The nanobody covers a patch of an acyl-CoA thioesterase from Alphaproteobacteria where strands meet loops. The strands offer mostly small or hydrophobic side chains, while the loops contribute several arginines, an aspartate, a glycine and prolines.

Target sequence: MNAPLISQRPRAGCFSTPIFPAQANHYGTLFAGEALSLMSRAAVLAAAEHAAGDVVMAACSGITFKAPVRVGDVLHLSARVVRSGRASLTVHVEGCAGALGRQETSPVLDGLFQMVAVDADGRPRPISLKGSSHREVA

Starting nanobody (VHH) sequence: EVQLVESGGGLVQAGGSLGLSCSASGLIFSDQIMGWYRQAPGKQREFVARIGPLGQTFYADTVKGRFTISRDNAKNTVYLQMNSLKPEDTAVYYCSSVNLDLDEYWGQGTLVTVSS

Predicted structure:
């Protein structure tokens, strides 16, 4: 496989992290609040890349914890902008997890995040579909 | 119909405090980015503070540390607590609202006078 794989960039909001004891309860299960924090980070990264600038979160909905995530698992998060308005974005975040060093993973997290593109003063701004003259959109 | 109604303006001595409120109707308040602007006599309207739907706050440098914006979504109300007031803070203060479609609404304003 040549140039297409090298020329493609991973989407912002797609990352993997091991789960450490500080993120888990005494049963070794990832706290729901920690899971939401990680999903929110994925959503912000995807939205900020799409909007080419700062974003704020307005809401989240449909948050599902499909299965426990345990200390020693690797959590793989994937965020994708699924709807875009003038200043608003809906980001779908999925998570899957599996034991460290194993290839098998299963779905563990799902949710929708409503984001708003803003300027430095927090004012909603239009999302440009152009870069400096043309901007890439996801 | 969208209405933004400011209250709480008045006369206060320098160094004092004053709280403004803005009641909103005719809109889905939880979706709004709410803000305060001010206009001193003979000057252009300037940004003071803004608060996002989940309580994210933004301030003009001239008011940072002295003013606090907050919101109560149950009451459809945004607040501006103004402390350590200076004569330079004398202005008409306007409430603003911007929705996710970039529709923008303004109140009629409330006068704040800070005497030396």
């Amino acid at each position: 496989m040549n140039a297409p794989l090298i020329s493609q960039r991973p989407r912002a909001g797609c990352f993997s992290t091991p789960i450490f004891p500080a993120q888990a309860n005494h049963y070794g299960t990832l706290f729901a609040g920690e899971a939401l924090s990680l999903m929110s980070r994925a959503a912000v990264l995807a939205a900020a890349e799409h909007a080419a600038g700062d974003v704020v979160m307005a809401a989240c909905s449909g948050i599902t914890f499909k299965a426990p995530v345990r200390v020693g698992d690797v959590l793989h998060l994937s965020a994708r902008v699924v709807r875009s308005g003038r200043a608003s974005l809906t980001v779908h975040v999925e998570g899957c997890a599996g034991a460290l060093g194993r290839q098998e993973t299963s779905p563990v997290l799902d949710g929708l995040f409503q984001m708003v593109a803003v300027d430095a003063d927090g004012r909603p701004r239009p999302i440009s579909l152009k870069g400096s003259s043309h901007r890439e959109v996801a | 119909e969208v209405q933004l109604v400011e209250s709480g303006g008045g006369l206060v001595q320098a160094g004092g405090s004053l709280g403004l409120s803005c009641s909103a109707s005719g809109l889905i308040f939880s979706d709004q980015i709410m803000g305060w602007y001010r206009q001193a006599p003979g000057k252009q309207r300037e940004f003071v503070a803004r608060i996002g739907p989940l309580g994210q706050t933004f301030y003009a440098d001239t008011v940072k540390g002295r003013f606090t914006i907050s919101r109560d979504n149950a009451k459809n109300t945004v607040y501006l607590q103004m402390n350590s007031l200076k004569p330079e803070d004398t202005a008409v203060y306007y409430c603003s609202s911007v929705n996710l479609d970039l529709d923008e609404y303004w109140g009629q304003g409330t006068l704040v006078t800070v005497s030396s």

All structures and binding effects here are model predictions, and experiments could show something different. Residues are numbered sequentially along each chain, without an antibody numbering scheme. Each mutant is built on the current lead, initially the starting design.

## Mutant 1: positions 50 and 58

Here two CDR2 swaps are examined, R to L at position 50 and F to K at position 58. Predicted binding is greatly diminished. In the current lead, R50 hydrogen-bonds to the backbone of target D121 and lies against G122 and R123, while F58 covers target V56, D121 and G122. The mutant cannot be placed reliably on the target. Losing either the hydrogen bond or the ring could be responsible.

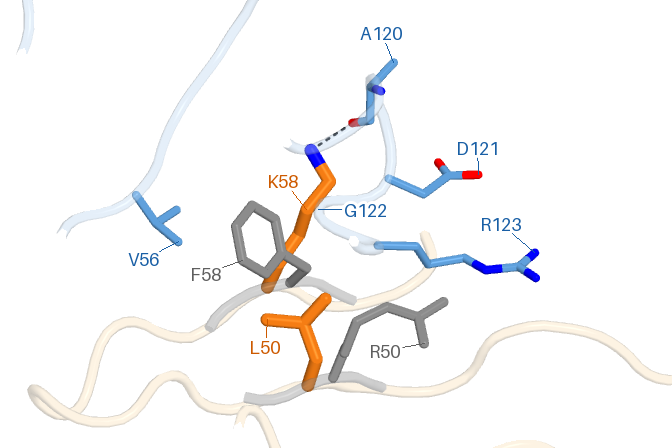
R to L at position 50 and F to K at position 58, with old side chains gray, new ones orange, and target V56 and A120 to R123 blue. These views use one predicted model apiece and draw its polar contacts as dashes; the description keeps to bonds found in a majority of the models.

## Mutant 2: position 58

The mutant with F to Y at position 58 is predicted to associate far less readily than the current lead. Tyrosine keeps the ring that meets target V56, D121 and G122, yet no dependable binding mode emerges. Its added hydroxyl may be hard to accommodate there.

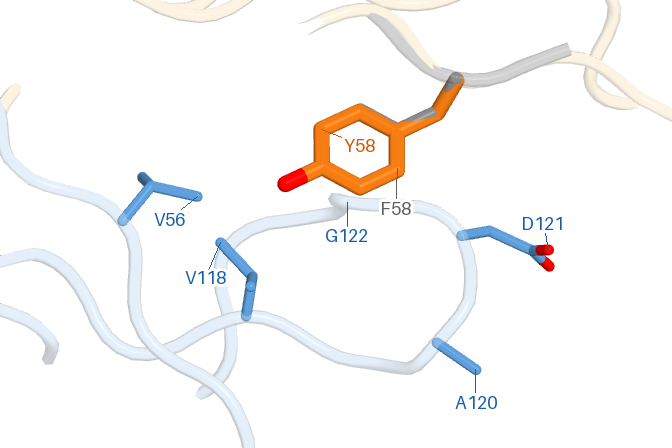
F to Y at position 58, beside target V56, V118, D121 and G122.

## Mutant 3: position 102

For modelled binding, L to I at position 102 is severely detrimental. This CDR3 leucine nestles between two target loops, touching R86 and A87 in one and P124, R125 and P126 in the other. With isoleucine, the binder's placement becomes uncertain. The two side chains are equal in size, so branching nearer the backbone probably spoils the fit.

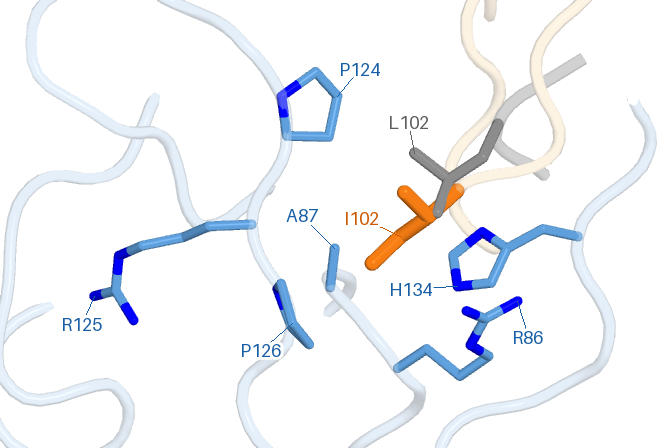
L to I at position 102, among target R86, A87, P124 to P126 and H134.

## Mutant 4: position 102

Due to L to E at position 102, the predicted interaction is badly undermined, and no convincing complex forms. Target R86 and R125 might seem to invite an acid. However, arginine also has a hydrocarbon stem, and together with the prolines these stems likely make a site better suited to leucine.

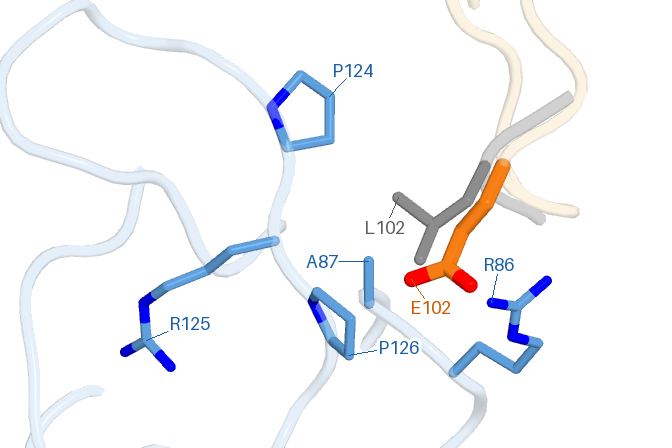
L to E at position 102, overlaid on the current lead's pose near target R86, A87 and P124 to P126.

## Mutant 5: position 58

Here F to S at position 58 is examined. Computed binding falls sharply. The model finds no trustworthy arrangement, so serine's contacts are unknown. It is presumably too short and polar to replace a ring that spans target V56, D121 and G122.

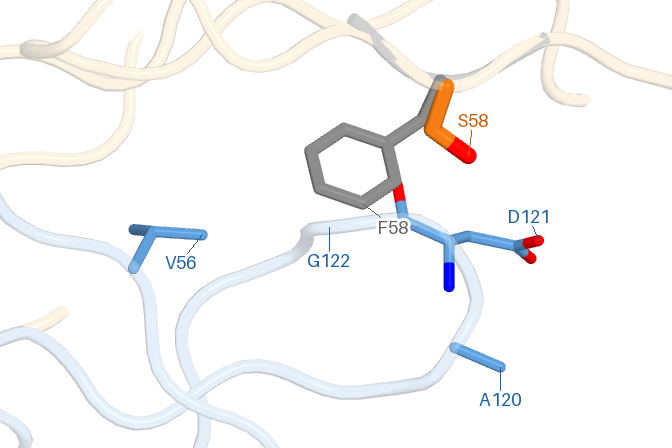
F to S at position 58, overlaid on the current lead's pose beside target V56 and A120 to G122.

## Mutant 6: position 102

With L to S at position 102, the nanobody is expected to associate much less readily than the current lead. Serine removes most of the hydrocarbon lying between target R86 and the P124 to P126 stretch. That loss may explain why the binder has no well-defined position.

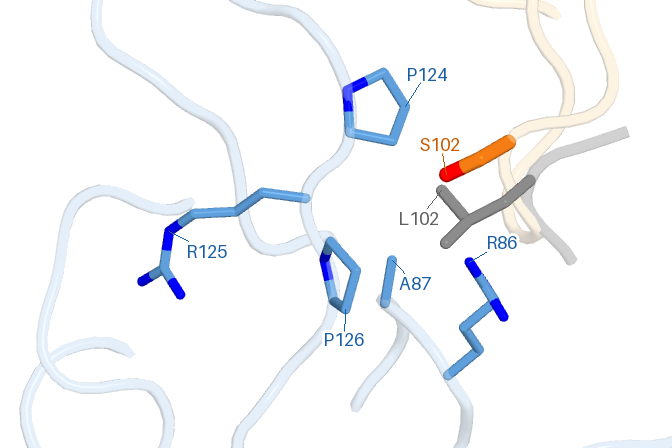
L to S at position 102, with target R86, A87 and P124 to P126.

## Mutant 7: position 100

For predicted binding, L to A at position 100 is highly beneficial. The CDR3 leucine rests on target S88 and V116. Alanine keeps both contacts and adds a hydrogen bond between its own backbone and that of target A87. The smaller side chain plausibly lets the main chains approach closely enough to pair. This mutant becomes the current lead, and A100 is carried forward.

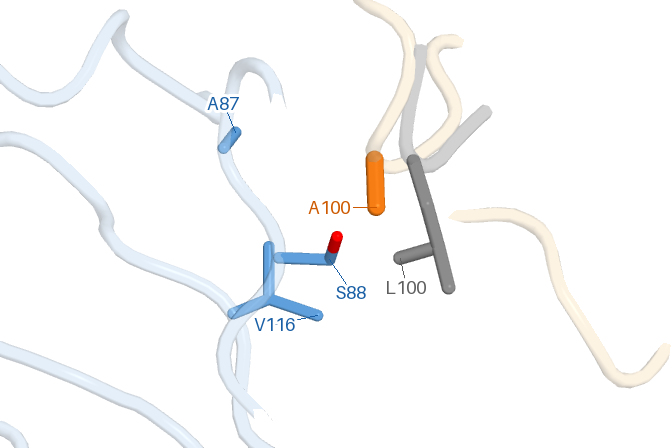
L to A at position 100, next to target A87, S88 and V116.

## Mutant 8: position 102

Due to L to A at position 102, the modelled interaction is greatly weakened. In the current lead, L102 still touches target R86, P124, R125 and P126, whereas the alanine mutant lacks a reliable pose. Trimming helps two residues away, but here the full leucine seems necessary to reach both loops.

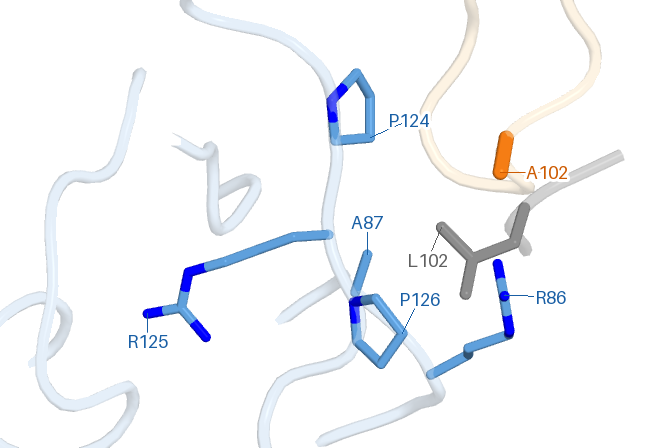
L to A at position 102, amid target R86, A87 and P124 to P126.

## Mutant 9: position 104

Here E to Q at position 104 is examined. Predicted binding is strongly diminished. E104, in CDR3, forms a salt bridge with target R123. Glutamine has nearly the same shape but is neutral, and it leaves the docking uncertain, which suggests that the charge itself matters.

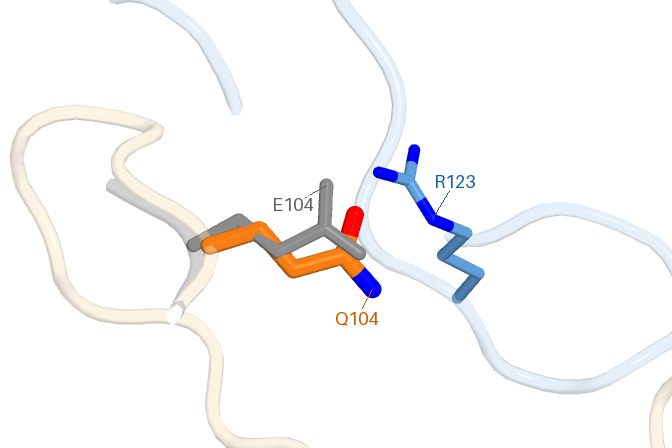
E to Q at position 104, overlaid on the current lead's pose opposite target R123.

## Mutant 10: position 56

The mutant carrying Q to L at position 56 is computed to associate far less readily than the current lead. The binder's Q56, in CDR2, leans on target V56 and hydrogen-bonds to the backbone of target M57. Leucine cannot make that bond and only grazes V56, so it apparently gives up a polar contact without gaining useful packing.

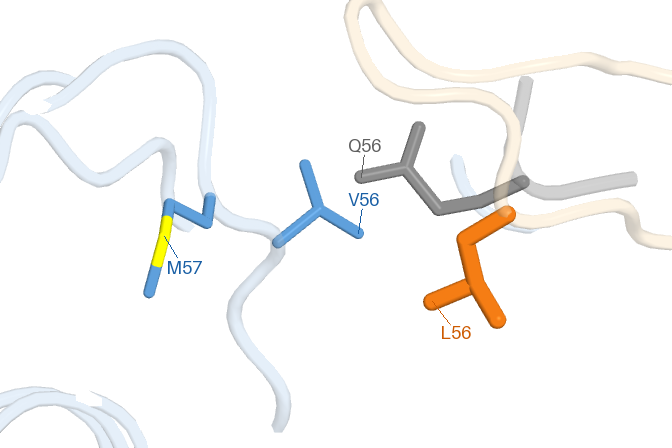
Q to L at position 56, alongside target V56 and M57.

## Mutant 11: position 101

For computed binding, D to Y at position 101 is very detrimental. In the current lead, D101 of CDR3 only brushes target R86, yet the tyrosine mutant has no credible placement. So light a contact does not explain the loss, though charge attraction or loop shape could be involved.

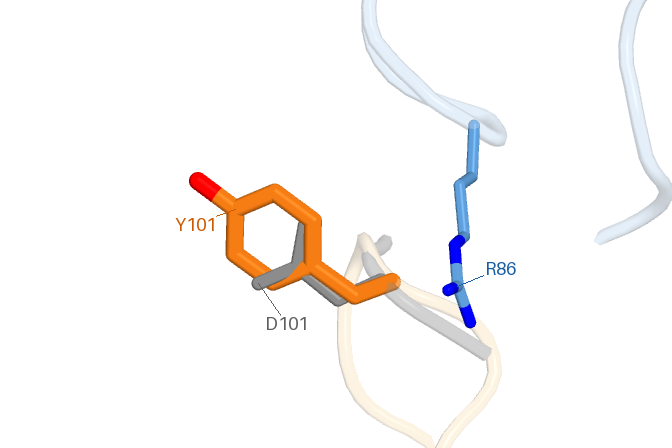
D to Y at position 101, overlaid on the current lead's pose by target R86.

## Mutant 12: positions 50 and 102

Due to R to Q at position 50 and L to I at position 102, the predicted interaction is severely undermined. The swaps alter both the arginine bonded to target D121 and the leucine between the target loops, and the complex is left unresolved. Isoleucine alone is damaging in the starting design, so glutamine's share is unknown.

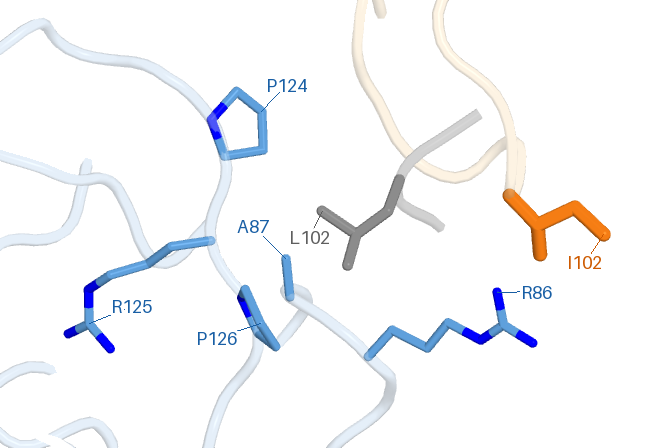
L to I at position 102, overlaid on the current lead's pose with target R86, A87 and P124 to P126.

## Mutant 13: position 99

Here N to Y at position 99 is examined. Modelled binding drops steeply. N99, in CDR3, makes only glancing contact with target P124, and with tyrosine the binder cannot be positioned with any certainty. The contacts offer no clear cause.

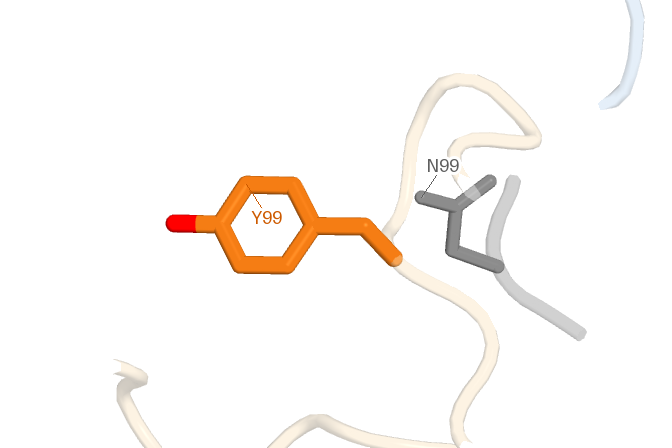
N to Y at position 99, with no target residue near enough to be drawn.

## Mutant 14: position 99

With N to I at position 99, the nanobody is predicted to associate much less readily than the current lead. Again no reliable complex appears. Since aromatic and aliphatic replacements both fare badly, asparagine may support the shape of CDR3, a role its faint contact with target P124 would not reveal.

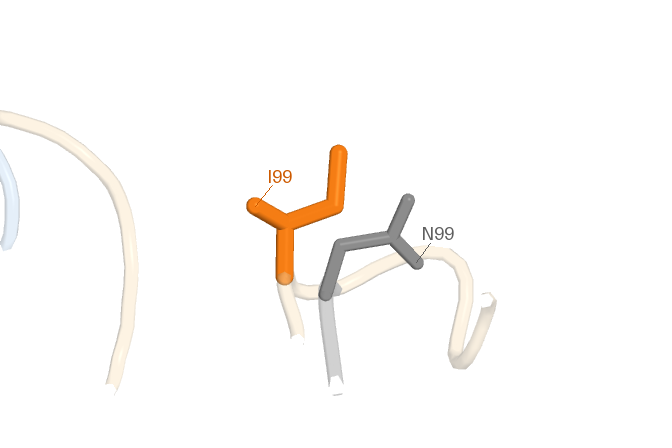
N to I at position 99, with no target residue within drawing range.

## Mutant 15: positions 54 and 102

For predicted binding, combining L to Y at position 54 with L to I at position 102 is strongly detrimental. In CDR2, L54 touches target M57 and A58, but tyrosine keeps only M57. I102 retains target R125 and P126 while losing R86 and P124. The binder shifts, and its Q56 loses the hydrogen bond to target M57. Both CDRs give up contacts, but the effect of Y54 alone cannot be separated out.

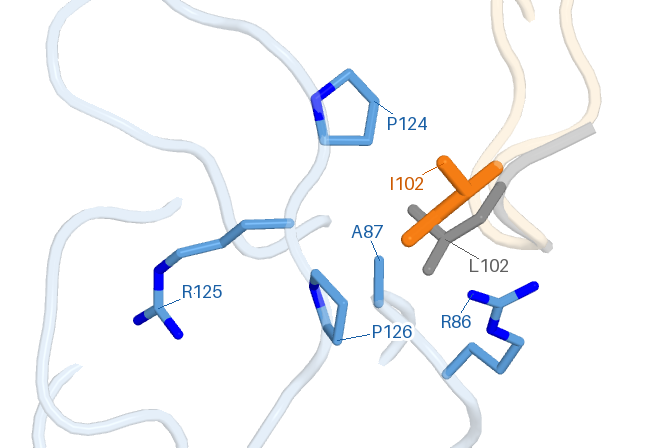
L to I at position 102, shown with target R86, A87 and P124 to P126.

## Mutant 16: positions 50 and 58

Due to R to P at position 50 and F to Y at position 58, the computed interaction is heavily undermined. R50 and F58 both meet target D121 and G122 in the current lead, and the mutant has no dependable pose. Proline removes the hydrogen-bonding side chain and may distort the binder's strand, although tyrosine, harmful alone in the starting design, could be enough.

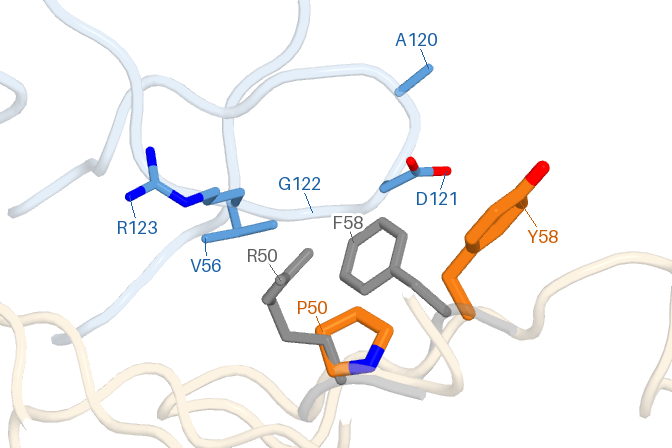
R to P at position 50 and F to Y at position 58, overlaid on the current lead's pose near target V56 and A120 to R123.

## Mutant 17: position 58

Here F to W at position 58 is examined. Predicted binding is enhanced. In the current lead, F58 touches target D121 and G122 but no longer rests on V56 as it does in the starting design. Tryptophan reaches all three. Its broader ring system probably bridges strand and loop without tyrosine's projecting hydroxyl. This mutant, carrying W58 and A100, becomes the current lead.

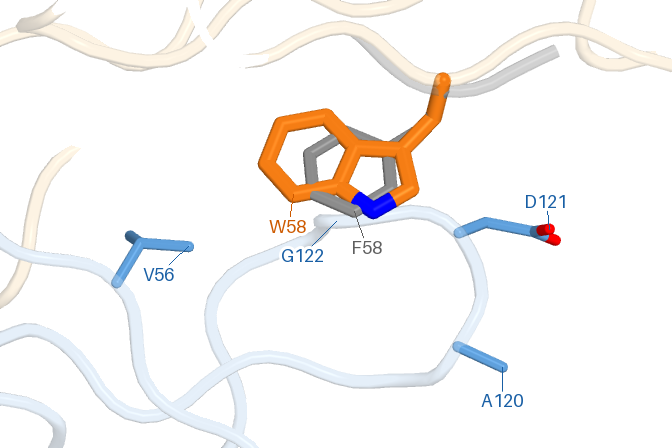
F to W at position 58, against target V56 and A120 to G122.

## Mutant 18: positions 33 and 56

The mutant with I to F at position 33 and Q to D at position 56 is expected to associate more readily than the current lead. In CDR1, I33 touches only target P124, whereas phenylalanine also reaches V56, V116 and V118. D56 loses glutamine's hydrogen bond and merely skims target V56 and M57.

Elsewhere, binder V98 gains contact with target R123, R50 no longer holds its positive charge close to that arginine's, and L102 loses a contact with target A87 present in the current lead. The wider hydrophobic packing may outweigh the lost bond, but neither swap is tested alone. Both are kept.

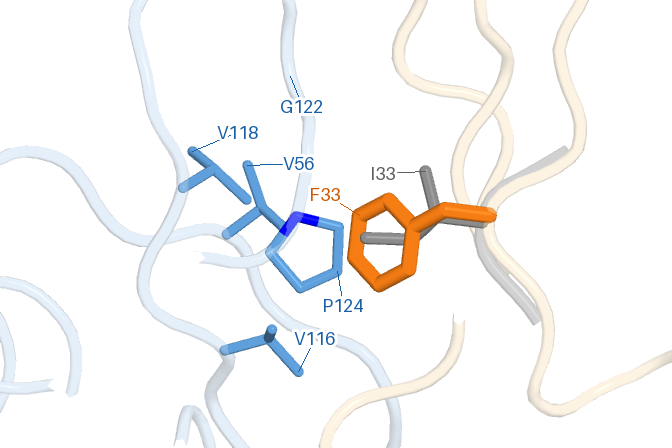
I to F at position 33, facing target V56, V116, V118, G122 and P124.

## What the predictions favor

The best design overall is mutant 18, which carries F33, D56, W58 and A100 and is predicted to bind far better than the starting nanobody, with a confidently modelled interface.

Final sequence: EVQLVESGGGLVQAGGSLGLSCSASGLIFSDQFMGWYRQAPGKQREFVARIGPLGDTWYADTVKGRFTISRDNAKNTVYLQMNSLKPEDTAVYYCSSVNADLDEYWGQGTLVTVSS

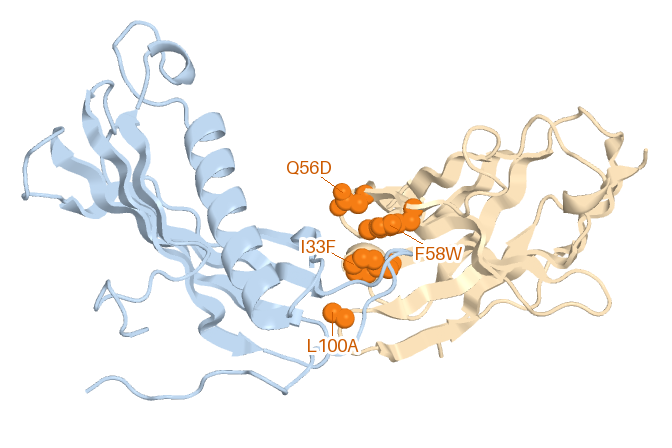
The whole final complex, with the target pale blue, the binder pale orange and side chains that differ from the start as orange spheres.

Around the target loop from D121 to P126, the predictions favor arginine at binder position 50 for a hydrogen bond to the target backbone, tryptophan at 58 for broad packing, leucine at 102 for a close nonpolar fit, and glutamate at 104 for a salt bridge. The case for R50 is less direct, since it is only changed alongside other swaps.

Over the target strands, they favor a small residue at binder position 100, where alanine pairs its backbone with target A87. Binder P53 and L54 cover target A58, and phenylalanine at 33 reaches the target's valines, though it is assessed only together with D56.

The predictions argue against any tested replacement of binder L102, even by its isomer, and against tyrosine or serine at 58, leucine at 56 and a neutral amide at 104. They also disfavor tyrosine or isoleucine at 99 and tyrosine at 101, where even residues in light contact with the target are costly to replace.